# Fitting a Helical Minibinder to the Loops of RodA

The surface we are looking at is made mostly of loops, where prolines, alanines and exposed backbone lie among polar side chains. It belongs to rod shape-determining protein RodA from Gammaproteobacteria, and a 68-residue minibinder covers it with two helices.

Target sequence: MAMGLTLMGWTALSGLSSNAVAGEMSPSMAGAKVYISNLKDGQSVAPTFKIKFAIEGMKVAPAGTKEKHTGHHHLLIDLAQSPALGQPLPSNANVKHFGKGQTETELTLSPGKHTLQLLLGNYAHVPHSPAVMSQKITITVK

Starting binder: QEEEEELSEEEREELLDIIYELVYEEAARRYKESGGKDVKVYEEIYQELLDKYMGIYEEALEEEEEEQ

A model of the two together, with the target as the first chain:
């Protein structure tokens, strides 16, 4: 029996490498940007308001689409710490994903100050490398 | 209108939203069980689950249409 003589894939597994290979996250384009296009830092809004997402240098595609330089928007709401960028983004009250490739939505938020920030995720909701993330803005909901 | 046996386009969109959410939740659960460290494992789990749920959904819709 030629014992797994070409365990080269296997021996590479044993040798070095799963974390280094995991570091091959989806690449972003140089100069790629996302931003909230219809709201400004410091703006006051009604409790229900429309928010629009803009993208440059990358393309929007639905979750599950493995095409290079594509992704879909995630909206970070009141997130005190940045998410771990080498891991899947959570889905919860502070991280909403737009996996059908939506570029706008209506939000309803409680009165008071809220922070909003965009982050692009790949086909499986993992941020690209380098991350394609907007500045954080603060709005006031009346 | 009482067209309860056929899904409207709005109801189909809502069902798709539920499928995406279920895929995400189950993928996160399986990832945690695998150790939760190698993001490539997560990506494989996610895609396999999405393909499965979408395939089941699409086949169920085809069977309903065949039943006159």
């Amino acid at each position: 029996m030629a014992m797994g003589l070409t365990l080269m894939g296997w021996t590479a597994l044993s040798g070095l490498s799963s974390n280094a290979v995991a570091g091959e996250m989806s690449p972003s384009m140089a100069g790629a940007k996302v931003y909230i296009s219809n709201l400004k830092d410091g703006q006051s809004v009604a409790p229900t308001f429309k928010i629009k997402f803009a993208i440059e240098g990358m393309k929007v595609a639905p979750a599950g689409t493995k095409e290079k330089h594509t992704g879909h928007h995630h909206l970070l709401i009141d997130l005190a710490q940045s998410p771990a960028l080498g891991q899947p983004l959570p889905s919860n009250a502070n991280v909403k994903h737009f996996g059908k490739g939506q570029t706008e939505t209506e939000l309803t938020l409680s009165p008071g100050k809220h922070t909003l920030q965009l982050l692009l995720g790949n086909y499986a909701h993992v941020p690209h490398s380098p991350a394609v993330m907007s500045q954080k803005i603060t709005i006031t909901v009346k | 209108q009482e067209e309860e046996e056929e899904l409207s386009e709005e109801e189909r969109e809502e069902l798709l939203d539920i499928i995406y959410e279920l895929v995400y939740e189950e993928a996160a659960r399986r990832y945690k069980e695998s150790g939760g460290k190698d993001v490539k494992v997560y990506e494989e789990i996610y895609q396999e689950l999405l393909d499965k749920y979408m395939g089941i959904y699409e086949e169920a819709l085809e069977e309903e249409e065949e039943e006159q």

Nobody has measured binding here: every structure and outcome we discuss is a computed prediction. We compare each variant with the reference, meaning the best design so far.

## 1. E43Q

We begin in helix 2, where the binder's E43 hydrogen-bonds to target N122 and rests against Y123 and A124. With E43Q, predicted affinity increases, and this becomes the reference. Glutamine keeps those contacts and adds target V126. Removing a negative charge near target E24 may also help.

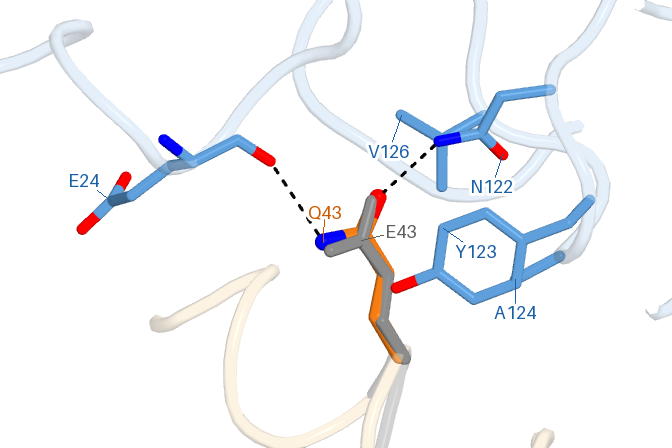
E43Q, with the old side chain in gray, the new in orange, and target E24, N122, Y123, A124 and V126 in blue. Dashes in these pictures mark polar contacts in a single prediction; some don't hold up in repeat predictions, and the text doesn't count them.

## 2. L16I

In helix 1, L16I alters a leucine lying against target K100. The variant is predicted to bind far more weakly, and no reliable complex emerges. Isoleucine branches closer to the backbone, so it may lack leucine's fit against the lysine.

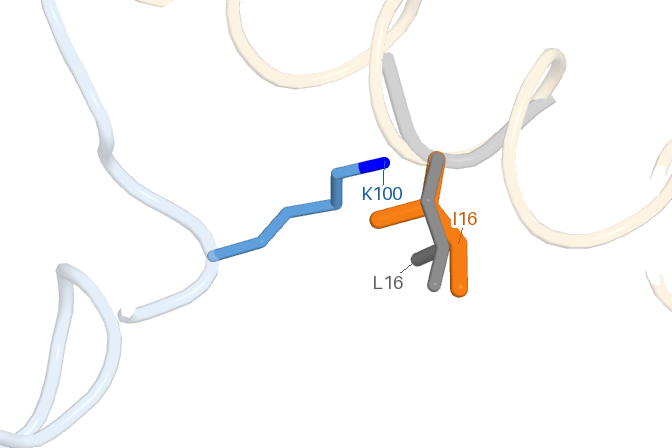
L16I overlaid on the reference pose, beside target K100.

## 3. Y24Q and Q43H

Binder Y24 hydrogen-bonds to the backbone of target L89 and touches P90, S91 and H97, while binder Q43 bonds to target N122. Together, Y24Q and Q43H come out far behind in the prediction, with the binder's placement uncertain. Losing the tyrosine's broad ring is a plausible cause, but either substitution could be responsible.

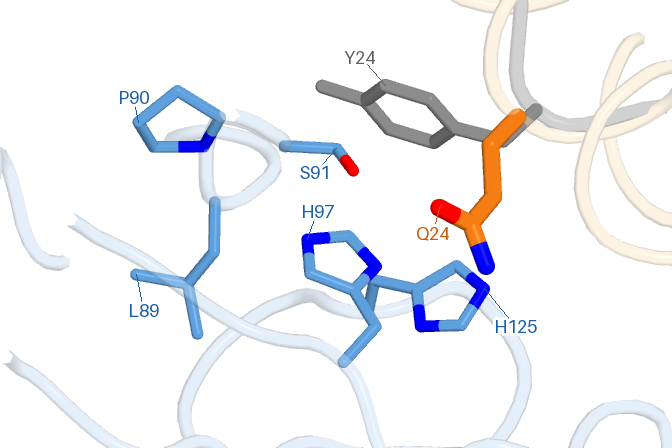
Y24Q overlaid on the reference pose, near target L89, P90, S91 and H97.

## 4. Y42W

Y42W enlarges a helix 2 ring that contacts target P88 and V126 and hydrogen-bonds to the A124 backbone. This variant is expected to be a much weaker binder. It has no dependable modelled arrangement, so contacts cannot tell us why.

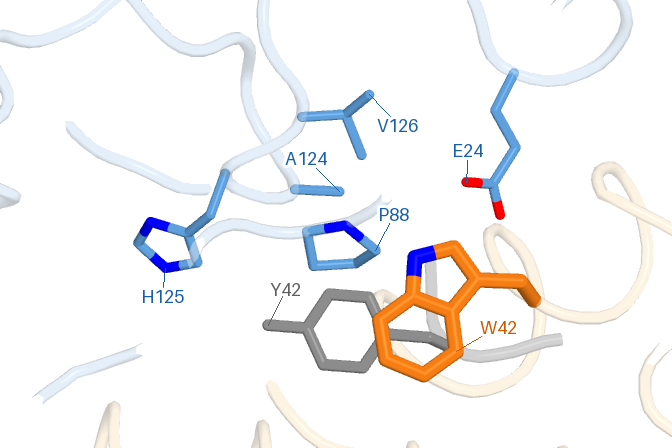
Y42W with target P88, A124, H125 and V126.

## 5. L16A

Back at the leucine beside target K100, L16A trims the side chain to a methyl group. Predicted affinity decreases sharply. Alanine makes no lasting contact, and among other shifts, binder Y20 leaves target K100 and binder Y46 loses its hydrogen bond to target H125. Taken with isoleucine, this suggests that leucine's particular shape helps seat the binder.

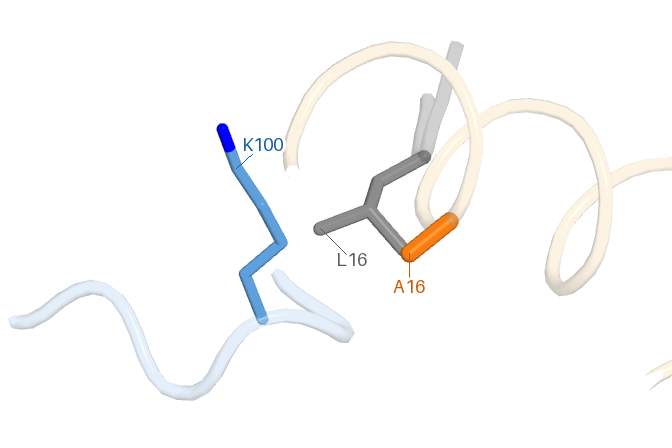
L16A beside target K100.

## 6. Q43T and Q47W

Now Q43T and Q47W replace glutamines a helical turn apart. The first hydrogen-bonds to target N122; the second bonds to the target's G64 backbone and lies along K66 and Y123. The pair comes out far behind in the prediction, without a trustworthy docking. Threonine may be too short, or tryptophan too bulky.

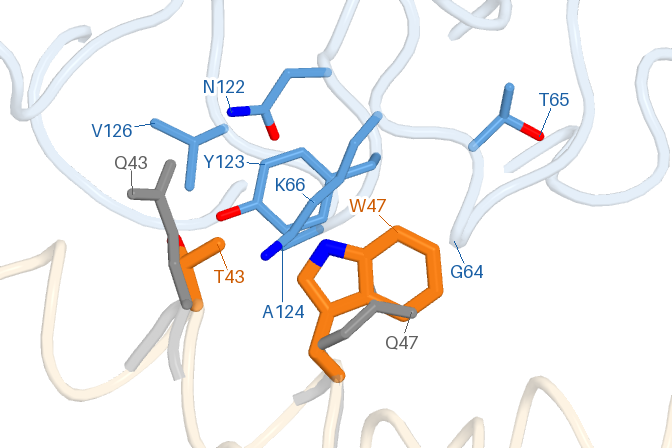
Q43T and Q47W overlaid on the reference pose, near target G64, K66, N122 and Y123.

## 7. A28M and L50N

A28M lengthens a helix 1 residue with no regular target partner, and L50N replaces a helix 2 leucine that grazes target A63 and G64. The variant is predicted to bind more tightly, so both substitutions carry forward. Binder M28 reaches target P88, binder N50 only skims target G64, and binder Y24 gains a hydrogen bond to the target's S91 backbone. Covering the proline's nonpolar ring is an appealing explanation, though we cannot separate the substitutions.

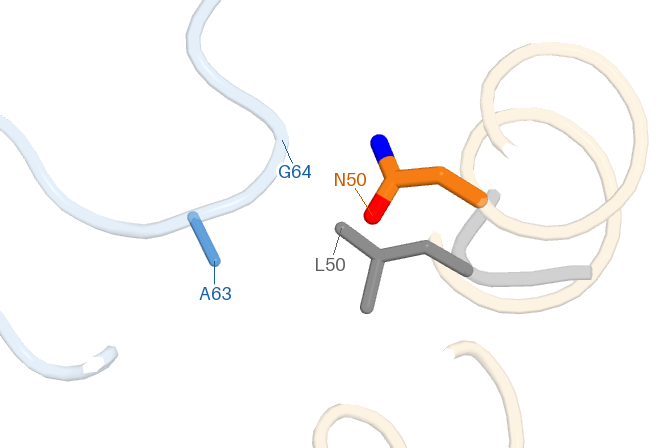
L50N beside target A63 and G64.

## 8. Y42W and Y46L

Binder Y42 sits against target P88, A124 and V126, while binder Y46 spans target Y123 to H125 and hydrogen-bonds to that histidine. With Y42W and Y46L, predicted affinity decreases greatly. Tryptophan keeps P88 and the A124 backbone bond, but leucine touches only A124, and binder Q43 loses its bonds to target E24 and N122. Leucine, lacking a ring and hydroxyl, may loosen this whole patch.

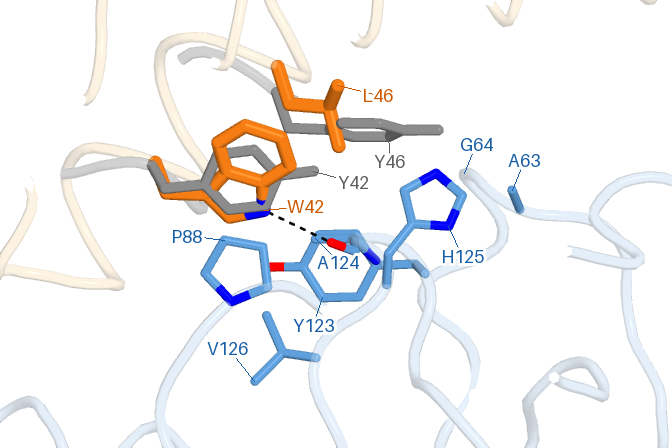
Y42W and Y46L with target P88, Y123, A124, H125 and V126.

## 9. E13D and Y42W

E13D shortens a helix 1 glutamate that has no stable contact in the reference, and Y42W again replaces the tyrosine against target P88, A124 and V126. The combination comes out ahead in the prediction and becomes the reference. Binder D13 forms a salt bridge with target K100, while tryptophan retains target P88 and the A124 backbone bond.

The shorter acid may position its charge better. Y42W alone fared badly before M28 and N50 arrived, so its effect seems to depend on the rest of the binder.

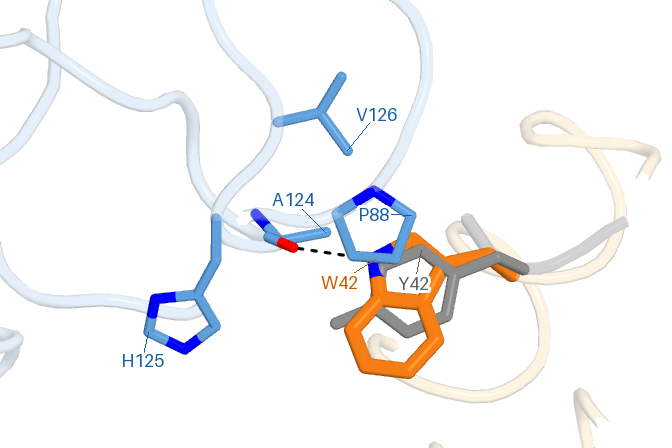
Y42W among target P88, A124, H125 and V126.

## 10. K32R and Y57F

K32R and Y57F change a residue in each helix, neither regularly touching the target. Predicted affinity is about the same, and we keep the reference. The new side chains also stay clear. Binder Y31 and K37 lose hydrogen bonds to target Q87, suggesting those bonds contribute little.

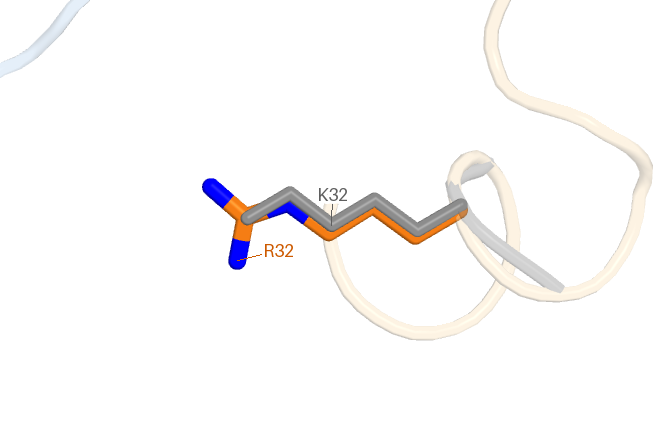
K32R, with no target residue close enough to draw.

## 11. Y20H and Y24R

On helix 1, Y20 covers target A63, G99 and K100, and binder Y24 bonds to the target's L89 backbone. With Y20H and Y24R, we expect a far weaker binder, and the prediction cannot place it securely. Histidine offers less surface and arginine brings charge instead of a ring, so packing probably suffers.

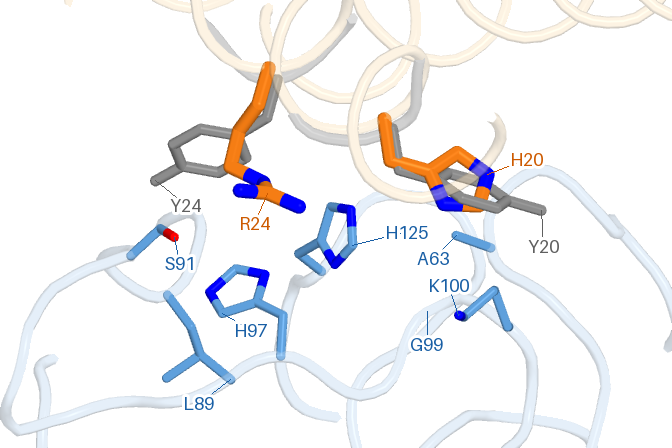
Y20H and Y24R overlaid on the reference pose, near target A63, L89, H97 and K100.

## 12. Y20L and Y46R

Y20L replaces the ring over target A63, G99 and K100, and Y46R the ring bonded to target H125. Predicted affinity decreases steeply, leaving no credible binding geometry. These flat side chains may suit the loops better than their replacements, though we cannot apportion the loss.

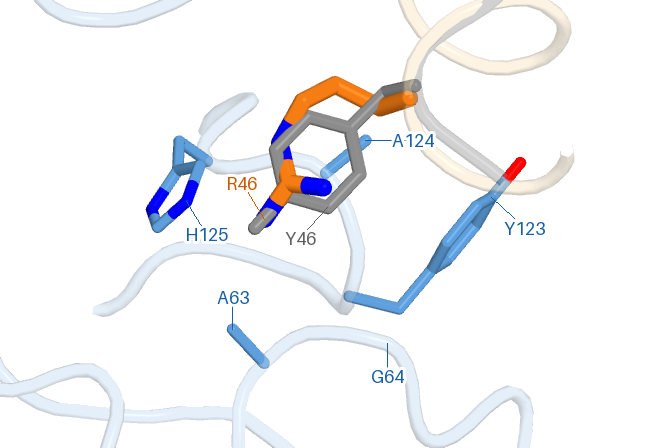
Y46R overlaid on the reference pose, near target Y123, A124 and H125.

## 13. K32R

Here K32R appears alone, at a position without a steady target partner. It comes out level in the prediction and is not kept. Arginine preserves the charge and likewise stays off the target.

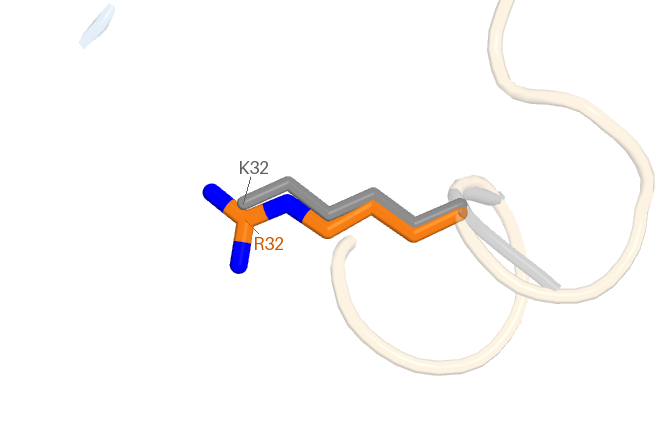
K32R, with no target residue in drawing range.

## 14. L7F and E25D

L7F lies in the binder's opening loop and E25D in helix 1, where neither original residue engages the target. The variant is predicted to bind about as tightly, so the reference stands. Neither replacement finds a partner.

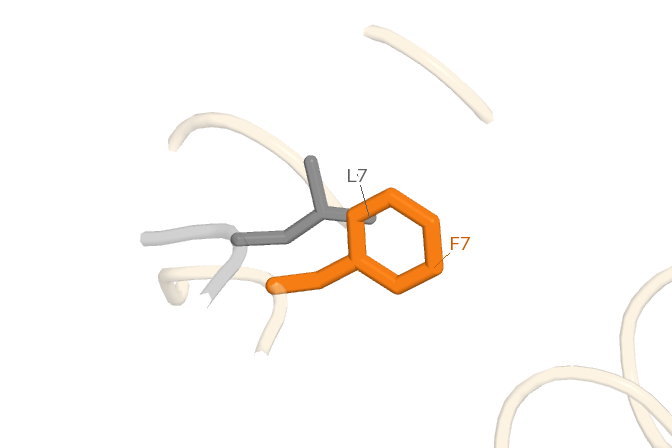
L7F, with no target residue near enough to show.

## 15. E3V and V23I

E3V removes a charge from the same loop, and V23I enlarges a helix 1 residue, both outside the interface. Predicted affinity hardly moves, probably because both remain out of contact. Neither carries forward.

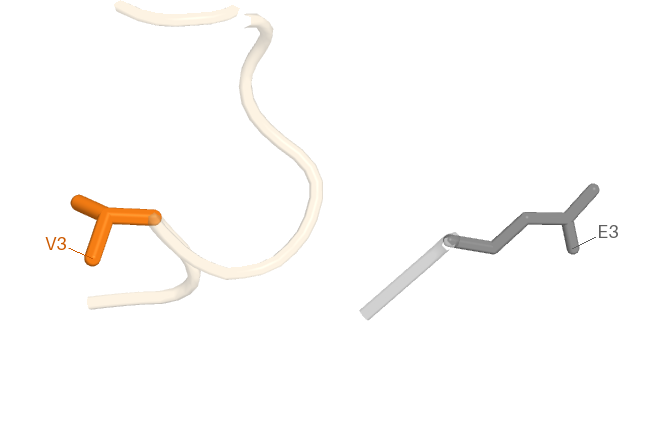
E3V, with the old binder overlaid on the new pose and no target residue nearby.

## 16. M54I and E64S

Along helix 2, M54I and E64S replace residues without persistent target contacts. The prediction is essentially a tie, and the reference stays. Neither new residue engages the target, and a hydrogen bond gained from binder Y20 to the target's A63 backbone brings no evident benefit.

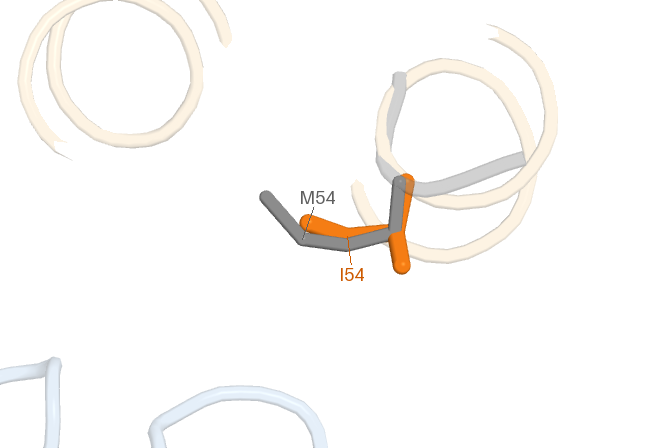
M54I, with no target residue close enough to appear.

## 17. Q47A and E62K

Q47A trims the glutamine that bonds to the target's G64 backbone and touches K66 and Y123, while E62K reverses a charge outside the interface. Predicted affinity is roughly unchanged, and neither is adopted. Alanine keeps only target Y123, so the glutamine's other contacts appear dispensable.

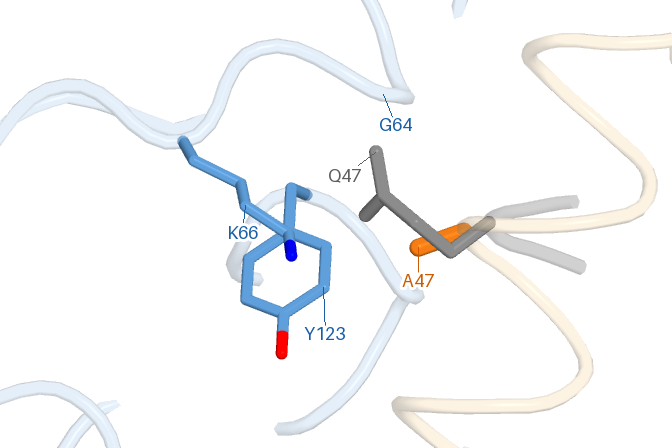
Q47A with target G64, K66 and Y123.

## 18. D38K and Q43Y

D38K changes a noncontacting residue in the binder's connecting loop, and Q43Y replaces the glutamine bonded to target N122 and the E24 backbone. The variant is predicted to bind more weakly. Yet tyrosine keeps those bonds and adds packing against target E24 and M25. The contacts do not explain the loss, and the charge reversal could contribute.

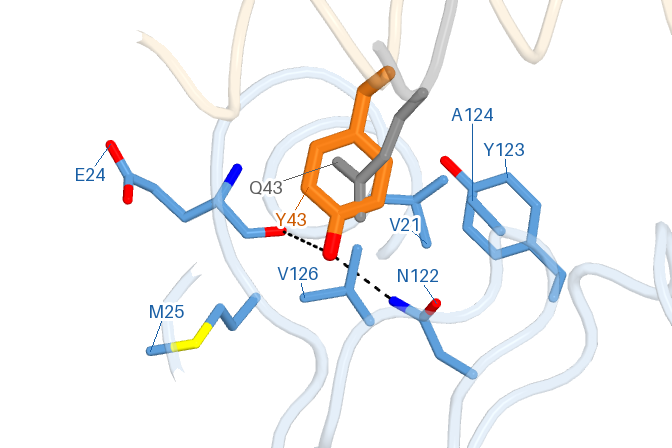
Q43Y with target E24, M25, N122, Y123 and V126.

## 19. Y46M and N50S

Y46M replaces the tyrosine spanning target Y123 to H125, and N50S shortens a residue brushing target A63 and G64. The pair comes out behind in the prediction. Methionine touches only target A124, and serine scarcely reaches G64. As with leucine, the missing ring and H125 hydrogen bond are the likely cost.

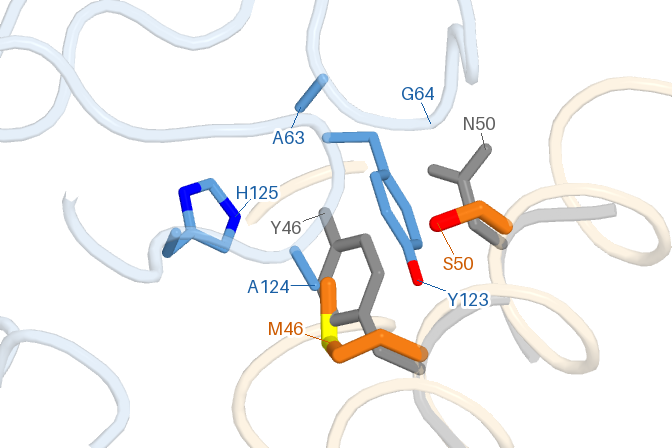
Y46M and N50S with target A63, G64, Y123, A124 and H125.

## What this surface asks of a binder

The best design is variant 9, carrying E13D, A28M, Y42W, E43Q and L50N. It is predicted to bind far more tightly than the starting design.

Final binder: QEEEEELSEEERDELLDIIYELVYEEAMRRYKESGGKDVKVWQEIYQELNDKYMGIYEEALEEEEEEQ

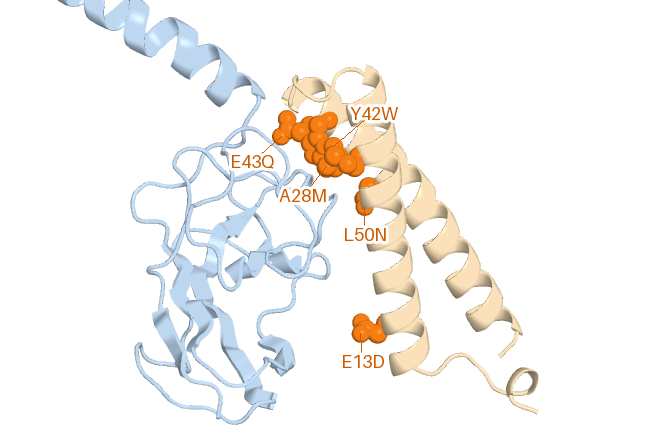
The final complex, with the target pale blue, the binder pale orange, and side chains that differ from the start as orange spheres.

The predictions favor an aromatic face laid across the target's loops: binder Y20 over target A63 and K100, binder Y24 at the target's L89 backbone, and binder Y46 at target H125. Every variant replacing one of these tyrosines falls behind, although each carries a second substitution. Binder position 42 supplies a ring that hydrogen-bonds to target A124, with tryptophan accepted only in some settings.

Around that face, the predictions favor neutral glutamine at binder position 43, and leucine at 16 with aspartates at 13 and 17 beside target K100. Methionine at binder position 28 covers target P88, though its benefit, like that of D13, is not isolated.

They argue against shrinking or reshaping binder L16, and against trading the central tyrosines for aliphatic, charged or smaller polar side chains. Substitutions confined to positions outside the interface leave predicted affinity about where it is.